A binder for this glutaredoxin from Desulfobotulus faces a mixed surface: helical leucines and isoleucine lie among glutamates, next to strands and polar loops. Burying the oily groups is useful, but burying a charge without a partner is costly. The binder here is a nanobody, and every outcome below is a prediction drawn from a computer model of the complex, with nothing measured.

Target: MKGTDQNKSDQNKSDTVTLYSLSTCSHCKSTKQLLNECSVAYSFTDVDMLDQEERALILKELRELNPRCSFPTIVINDRVIVGFRENEIREALGL

Starting nanobody: QVQLQESGGGLEQAGDSLRLSCAASGLTISLFSMGWFRQAPGKEREFVAYIDDKGNRKYYTNSVKGRFTISRDNAKNTVYLQMNSLKPEDTAVYYCARGTLLLGITTESSYKYWGQGTQVTVSS

Predicted structure:
Amino acid sequence: MKGTDQNKSDQNKSDTVTLYSLSTCSHCKSTKQLLNECSVAYSFTDVDMLDQEERALILKELRELNPRCSFPTIVINDRVIVGFRENEIREALGL
Amino acid sequence: QVQLQESGGGLEQAGDSLRLSCAASGLTISLFSMGWFRQAPGKEREFVAYIDDKGNRKYYTNSVKGRFTISRDNAKNTVYLQMNSLKPEDTAVYYCARGTLLLGITTESSYKYWGQGTQVTVSS
């Protein structure tokens, strides 16, 4: 869907998907695989690949969403899913 | 301590161009989406433009689409709003905001830190 002329539709209807991951984590790789296979547009941040200052900042902000600060953490709009919970991820995306 | 400081506002004529800057201190902005909002006198603050952390996704409110461009220079820890073909309706205080990890684009609650604003006035 192209919401080119509706300035408010992205807030309520568009899925914005971001994945916080570790580059070596198997559940994180499984999450990327699921999103890729379902042709879901997403961005990701491999937190272990950030420099020390950036990593500390992301972990601080991530802890507000996921107190365990564990990976993967998937953010779909304003919903947070912790871990590779395939059924929850599919449900949040309407798959 | 995160601070956002807008600059570049001023008095312009309709049809002119102006570039706003938003410099961040206290953290790098490279990990976060950024937004511009504006508040005209007597009105509620409204969304203007959004850019994601990598600069790949940009969104604009309809009234500025085609005239305004949001960009970022992560090395300078700065976000910009290039404002072309200014109209009197663009008169407002412009605020820069840093997004949270929650990804609402147009909603103020999706932004954690806000600048103090810079005034843009466009006369006909």

Residues are numbered sequentially along each chain, without an antibody numbering scheme. Changes are always in the nanobody's binding loops, CDR1 to CDR3, and each mutant is built from and compared with the best design so far.

Problem: What does valine in place of Leu101, in CDR3, do?

Solution: It is predicted to be deleterious. Leu101 rests against the target's Tyr20, Glu61, Leu62 and Leu65, whereas the mutant finds no reliable binding position. Valine is probably too short to fill this largely hydrophobic patch.

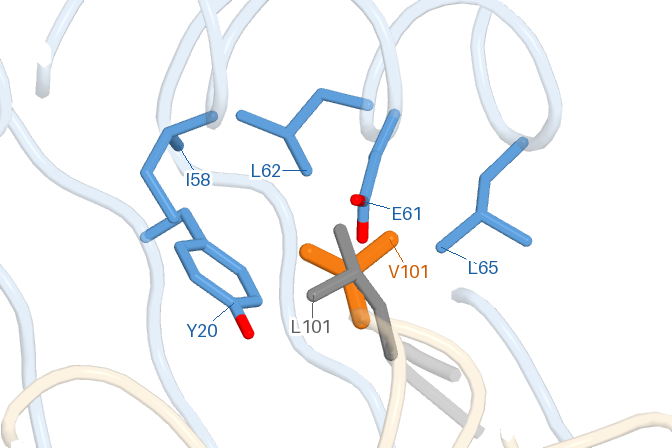
Valine in place of Leu101 near target Tyr20, Glu61, Leu62 and Leu65, with the old side chain gray, the new one orange and target residues blue. Only one of the repeated predictions is pictured each time, with dashes for its possible hydrogen bonds; only those that persist from model to model count as bonds in the text.

Problem: How does isoleucine in place of Leu27, in CDR1, fare?

Solution: The change is predicted to be neutral. Leucine only grazes the target's Leu57 and isoleucine settles against it, but the closer fit brings no evident gain. Leu27 stays.

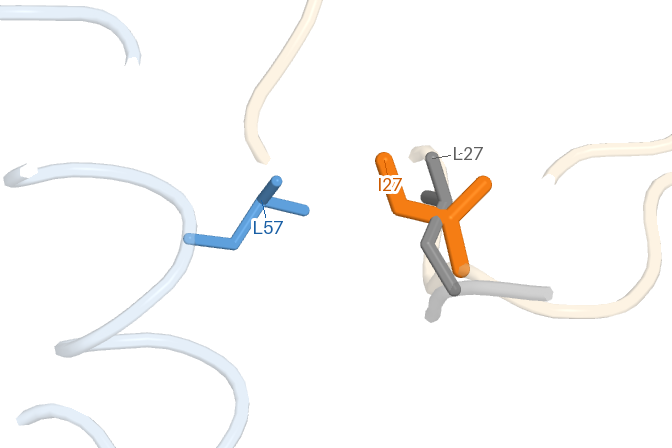
Isoleucine in place of Leu27, beside target Leu57.

Problem: What about serine in place of Thr107, in CDR3?

Solution: The calculation has no real preference. Neither residue keeps a lasting contact with the target, so removing a methyl group seems to matter little. Thr107 stays.

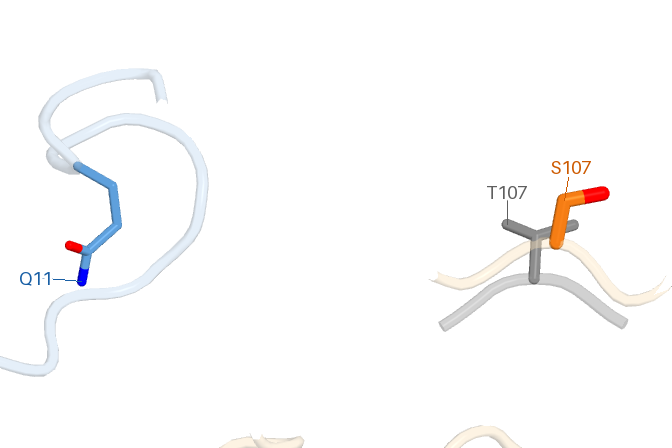
Serine in place of Thr107, with target Gln11.

Problem: What follows from lysine in place of Arg57 (CDR2) together with arginine in place of Gly104 (CDR3)?

Solution: The pair outperforms in silico and is carried forward. Arg57 only brushed the target's Thr16; lysine lies against it and hydrogen-bonds to the backbone of Lys13 and Asp15. Arg104 forms a salt bridge with target Asp78, where glycine offered no stable contact. The nanobody's Ile105 gains contact with target Ser14 and Thr16, while its Leu101 leaves Leu65 and its Leu103 leaves Thr16. Either change could account for the gain.

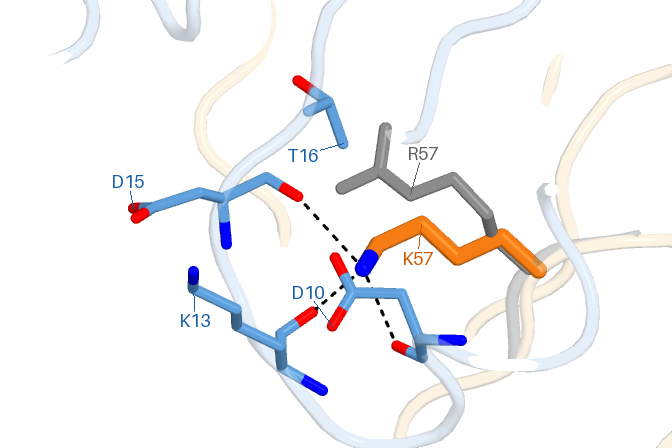
Lysine in place of Arg57 near target Lys13, Asp15 and Thr16, with the old binder overlaid on the new pose.

Problem: How does the model treat phenylalanine in place of Lys57?

Solution: It is disfavored. The ring touches the target's Lys13 and Thr16, and the nanobody's Tyr50 also meets Thr16, but the backbone hydrogen bonds vanish. Packing apparently cannot replace a donor beside this polar loop.

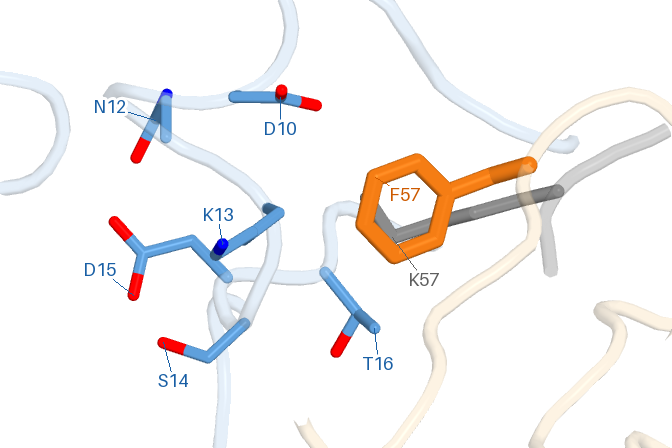
Phenylalanine in place of Lys57, near target Lys13, Asp15 and Thr16.

Problem: What happens with phenylalanine in place of Leu31 (CDR1) and arginine in place of Lys112 (CDR3)?

Solution: This mutant is much less likely to bind, by the model. Leu31 was nestled against the target's Leu50, Glu54 and Ile58, and Lys112 paired with Glu61; now no dependable pose emerges. Both replacements are bulkier and might crowd the helix, but their effects cannot be separated.

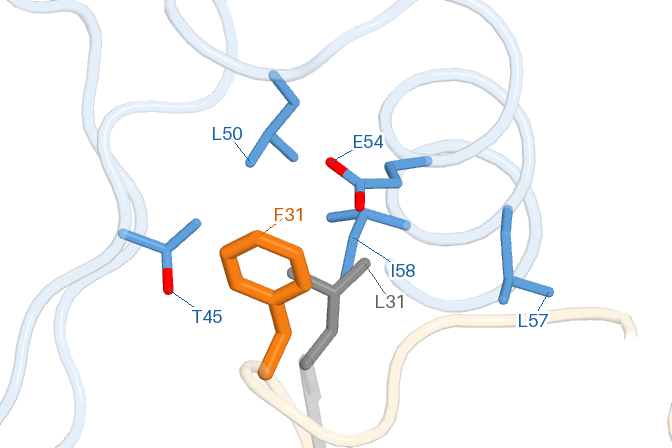
Phenylalanine in place of Leu31, near target Leu50, Glu54 and Ile58.

Problem: What is the effect of tryptophan in place of Phe32, in CDR1?

Solution: It underperforms in silico. Both rings cover the target's Leu57, Ile58 and Glu61, but the binder shifts, presumably to accommodate the larger one. Its Thr28 gains a hydrogen bond to target Glu54, while its Leu31, Lys54 and Lys57 lose contacts with target Ile58, the Phe44 backbone and Thr16, respectively.

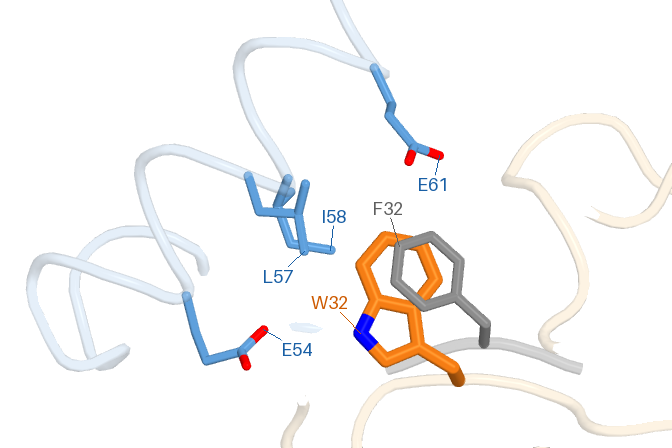
Tryptophan in place of Phe32, near target Leu57, Ile58 and Glu61.

Problem: How does asparagine in place of Leu102, in CDR3, compare?

Solution: It is predicted to be beneficial and joins the best design so far. Both residues touch the target's Leu65 and Asp78, and the nanobody's Tyr59 loses contact with target Asn12, so the contacts do not explain the gain. A compact polar amide may suit a spot bordering a carboxylate.

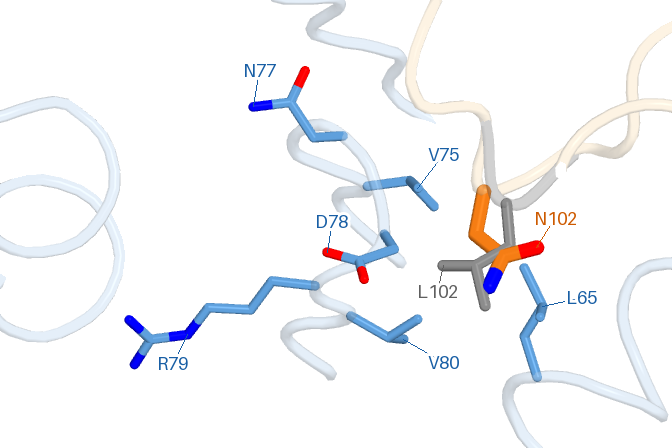
Asparagine in place of Leu102, near target Leu65 and Asp78.

Problem: With Asn102 present, what does phenylalanine in place of Lys57 do?

Solution: The calculation again disfavors it. Lysine hydrogen-bonds to the target backbone at Asn12, Lys13 and Asp15; the ring cannot, and lies against Ala41 and Tyr42 instead. The nanobody's Lys54 also loses its hydrogen bond to target Ser43.

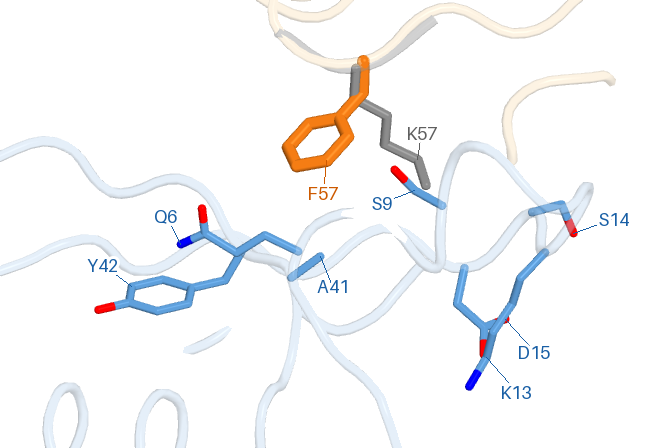
Phenylalanine in place of Lys57, with target Lys13, Asp15, Ala41 and Tyr42.

Problem: What comes of threonine in place of Leu31 plus leucine in place of Ile105 (CDR3)?

Solution: The pair is predicted to be strongly deleterious, and the model cannot place it with confidence. Threonine offers less hydrocarbon to the target's Leu50 and Ile58, while leucine alters the shape that fitted Ser14 and Thr16. Either could be responsible.

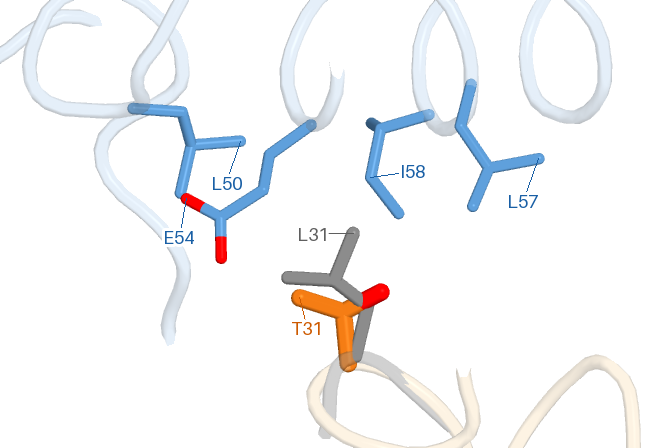
Threonine in place of Leu31, overlaid on the earlier pose near target Leu50, Glu54 and Ile58.

Problem: How do leucine in place of Phe32 and lysine in place of Arg104 fare together?

Solution: They underperform badly in silico. Where phenylalanine covered the target's Leu57, Ile58 and Glu61, leucine merely skims Leu57. Lys104 keeps the salt bridge to target Asp78 but loses Asn77, and the nanobody's Asp53 and Lys54 let go of target Ser43. The lost ring is a plausible cause, though not an isolated one.

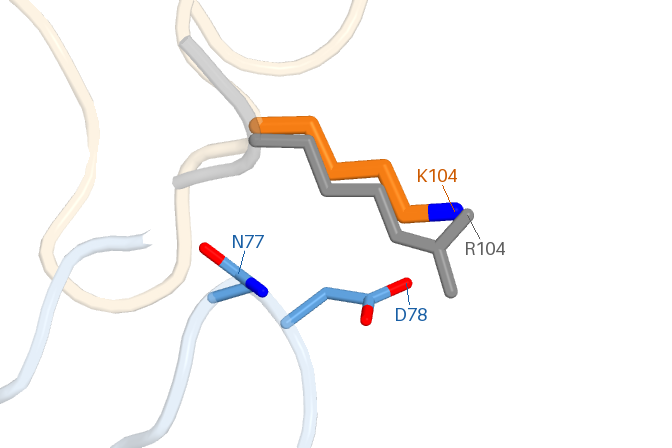
Lysine in place of Arg104, beside target Asn77 and Asp78.

Problem: What does valine in place of Leu101 do in the current design?

Solution: It is heavily disfavored by the calculation. Leucine sits against the target's Tyr20, Glu61 and Leu62, and shortening it again leaves no trustworthy pose. Hydrophobicity without reach seems insufficient.

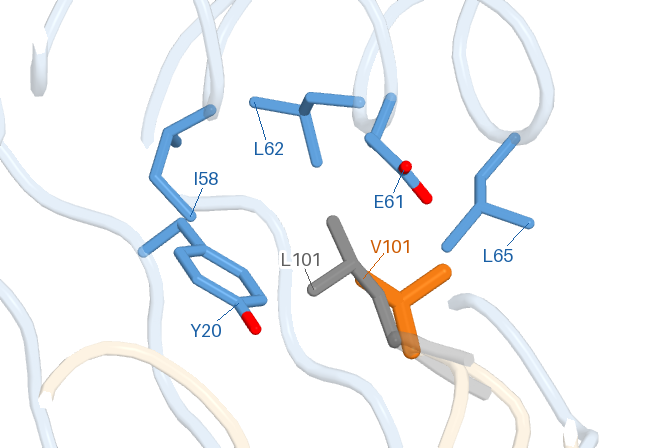
Valine in place of Leu101, overlaid on the earlier pose near target Tyr20, Glu61 and Leu62.

Problem: What about phenylalanine in place of Asn102?

Solution: By the model, binding becomes far less likely. The ring still touches the target's Leu65 and Asp78, but the nanobody's Lys54 loses target Ser43 and its Ile105 loses Thr16. With leucine also trailing asparagine, this position appears to prefer something small and polar.

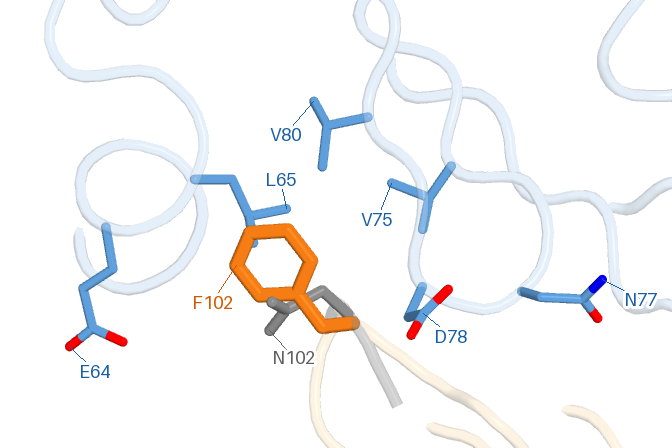
Phenylalanine in place of Asn102, near target Leu65 and Asp78.

Problem: How is asparagine in place of Leu101 received?

Solution: It is predicted to be highly deleterious, with no convincing pose. An amide probably pays to shed water against the target's Tyr20 and Leu62 without replacing leucine's hydrophobic contact.

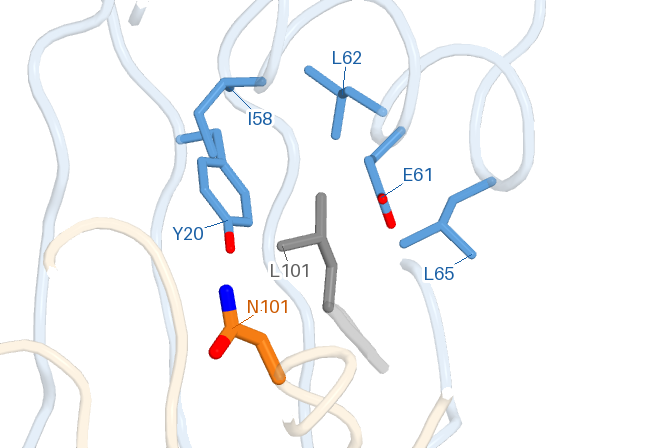
Asparagine in place of Leu101, overlaid on the earlier pose near target Tyr20, Glu61 and Leu62.

Problem: What results from asparagine in place of Tyr50, in CDR2?

Solution: The mutant underperforms by a wide margin in silico. Tyrosine touches the target's Thr16 only lightly, and asparagine has no lasting contact. Although the nanobody's Leu101 gains target Ile58, its Asp53 and Lys54 lose Ser43 and its Tyr59 loses Lys13. The ring may brace CDR2 for those interactions.

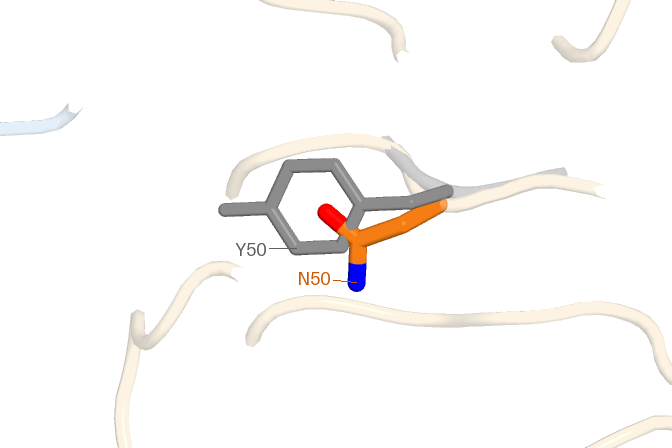
Asparagine in place of Tyr50, with the old binder overlaid on the new pose and no target residue close enough to draw.

Problem: What does aspartate in place of Leu101 do?

Solution: The calculation strongly disfavors it and yields no settled pose. A short, charged side chain would face the target's Tyr20 and Leu62 and probably repel Glu61.

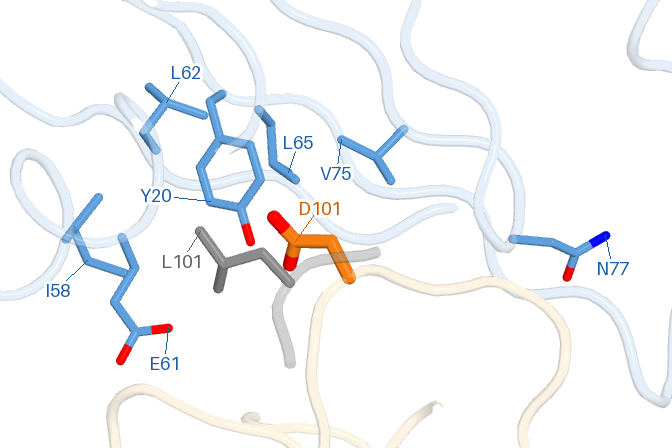
Aspartate in place of Leu101, overlaid on the earlier pose near target Tyr20, Glu61 and Leu62.

Problem: How does arginine in place of Leu31 fare?

Solution: It is far less likely to bind, by the model, and its placement is uncertain. Although the target's Glu54 is nearby, the long, charged side chain presumably fits poorly where leucine meets Leu50 and Ile58.

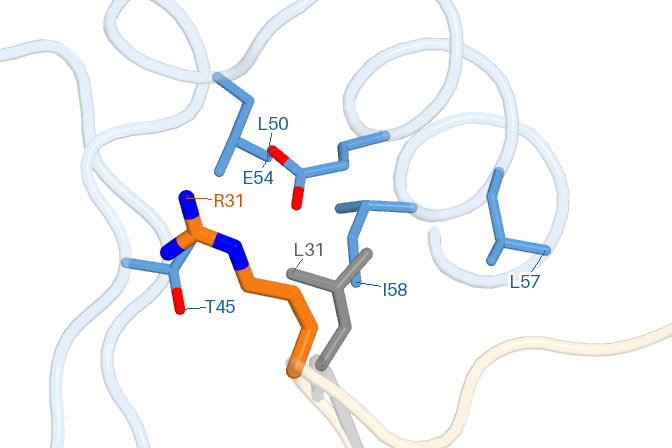
Arginine in place of Leu31, overlaid on the earlier pose near target Leu50, Glu54 and Ile58.

Problem: What is the effect of histidine in place of Lys112?

Solution: A large deleterious effect is predicted, and no reliable pose remains. Lysine forms salt bridges with the target's Glu61 and Glu64. Histidine, shorter and mostly uncharged at neutral pH, is unlikely to sustain them.

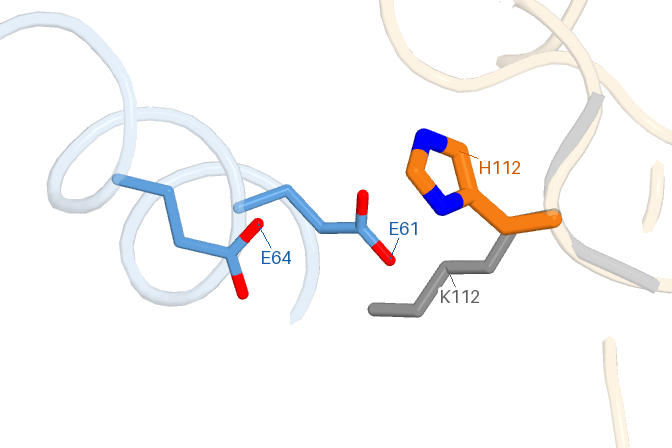
Histidine in place of Lys112, overlaid on the earlier pose near target Glu61 and Glu64.

Problem: What happens with arginine in place of Ser30, in CDR1?

Solution: The calculation favors it, and it is kept. Serine hardly reaches the target's Glu54, whereas arginine lies along it and forms a salt bridge. This position seems able to supply a positive charge while Leu31 keeps its hydrophobic contacts.

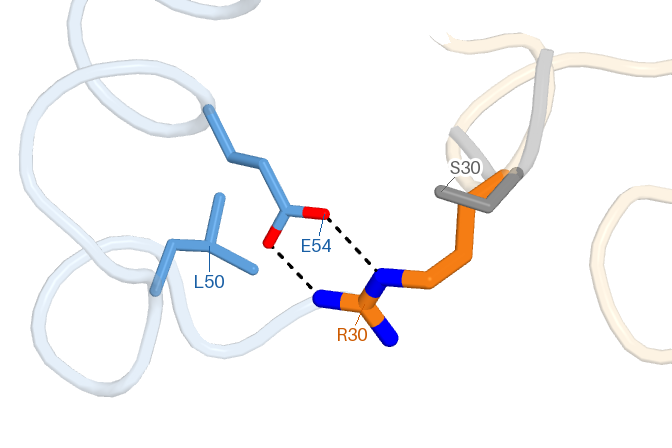
Arginine in place of Ser30, near target Leu50 and Glu54.

That mutant is the best overall, carrying Arg30, Lys57, Asn102 and Arg104. It far outperforms the starting nanobody in silico, and its interface is modeled with confidence.

Final nanobody: QVQLQESGGGLEQAGDSLRLSCAASGLTIRLFSMGWFRQAPGKEREFVAYIDDKGNKKYYTNSVKGRFTISRDNAKNTVYLQMNSLKPEDTAVYYCARGTLNLRITTESSYKYWGQGTQVTVSS

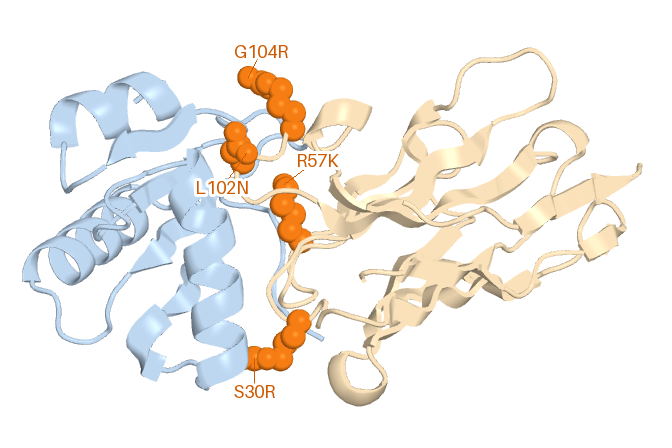
The final complex, with the target pale blue, the binder pale orange and side chains that differ from the start as orange spheres.

The predictions favor a closely fitted hydrophobic center: nanobody Leu31 against target Leu50 and Ile58, Phe32 across Leu57, Ile58 and Glu61, and Leu101 against Tyr20 and Leu62. Around it, they favor long, positive side chains facing the target's acids: Arg30 for Glu54, Arg98 for Glu61, Lys112 for Glu61 and Glu64, and Arg104 for Asp78. On the polar flank, the preferred design uses Lys57 to hydrogen-bond to the target backbone, Asp53 and Lys54 to hold target Ser43, and Tyr50 as a likely support. Position 102 does best with a small amide.

The models advise against shorter or polar residues at nanobody position 101, arginine at 31, tryptophan at 32, asparagine at 50, phenylalanine at 57 or 102, and histidine at 112.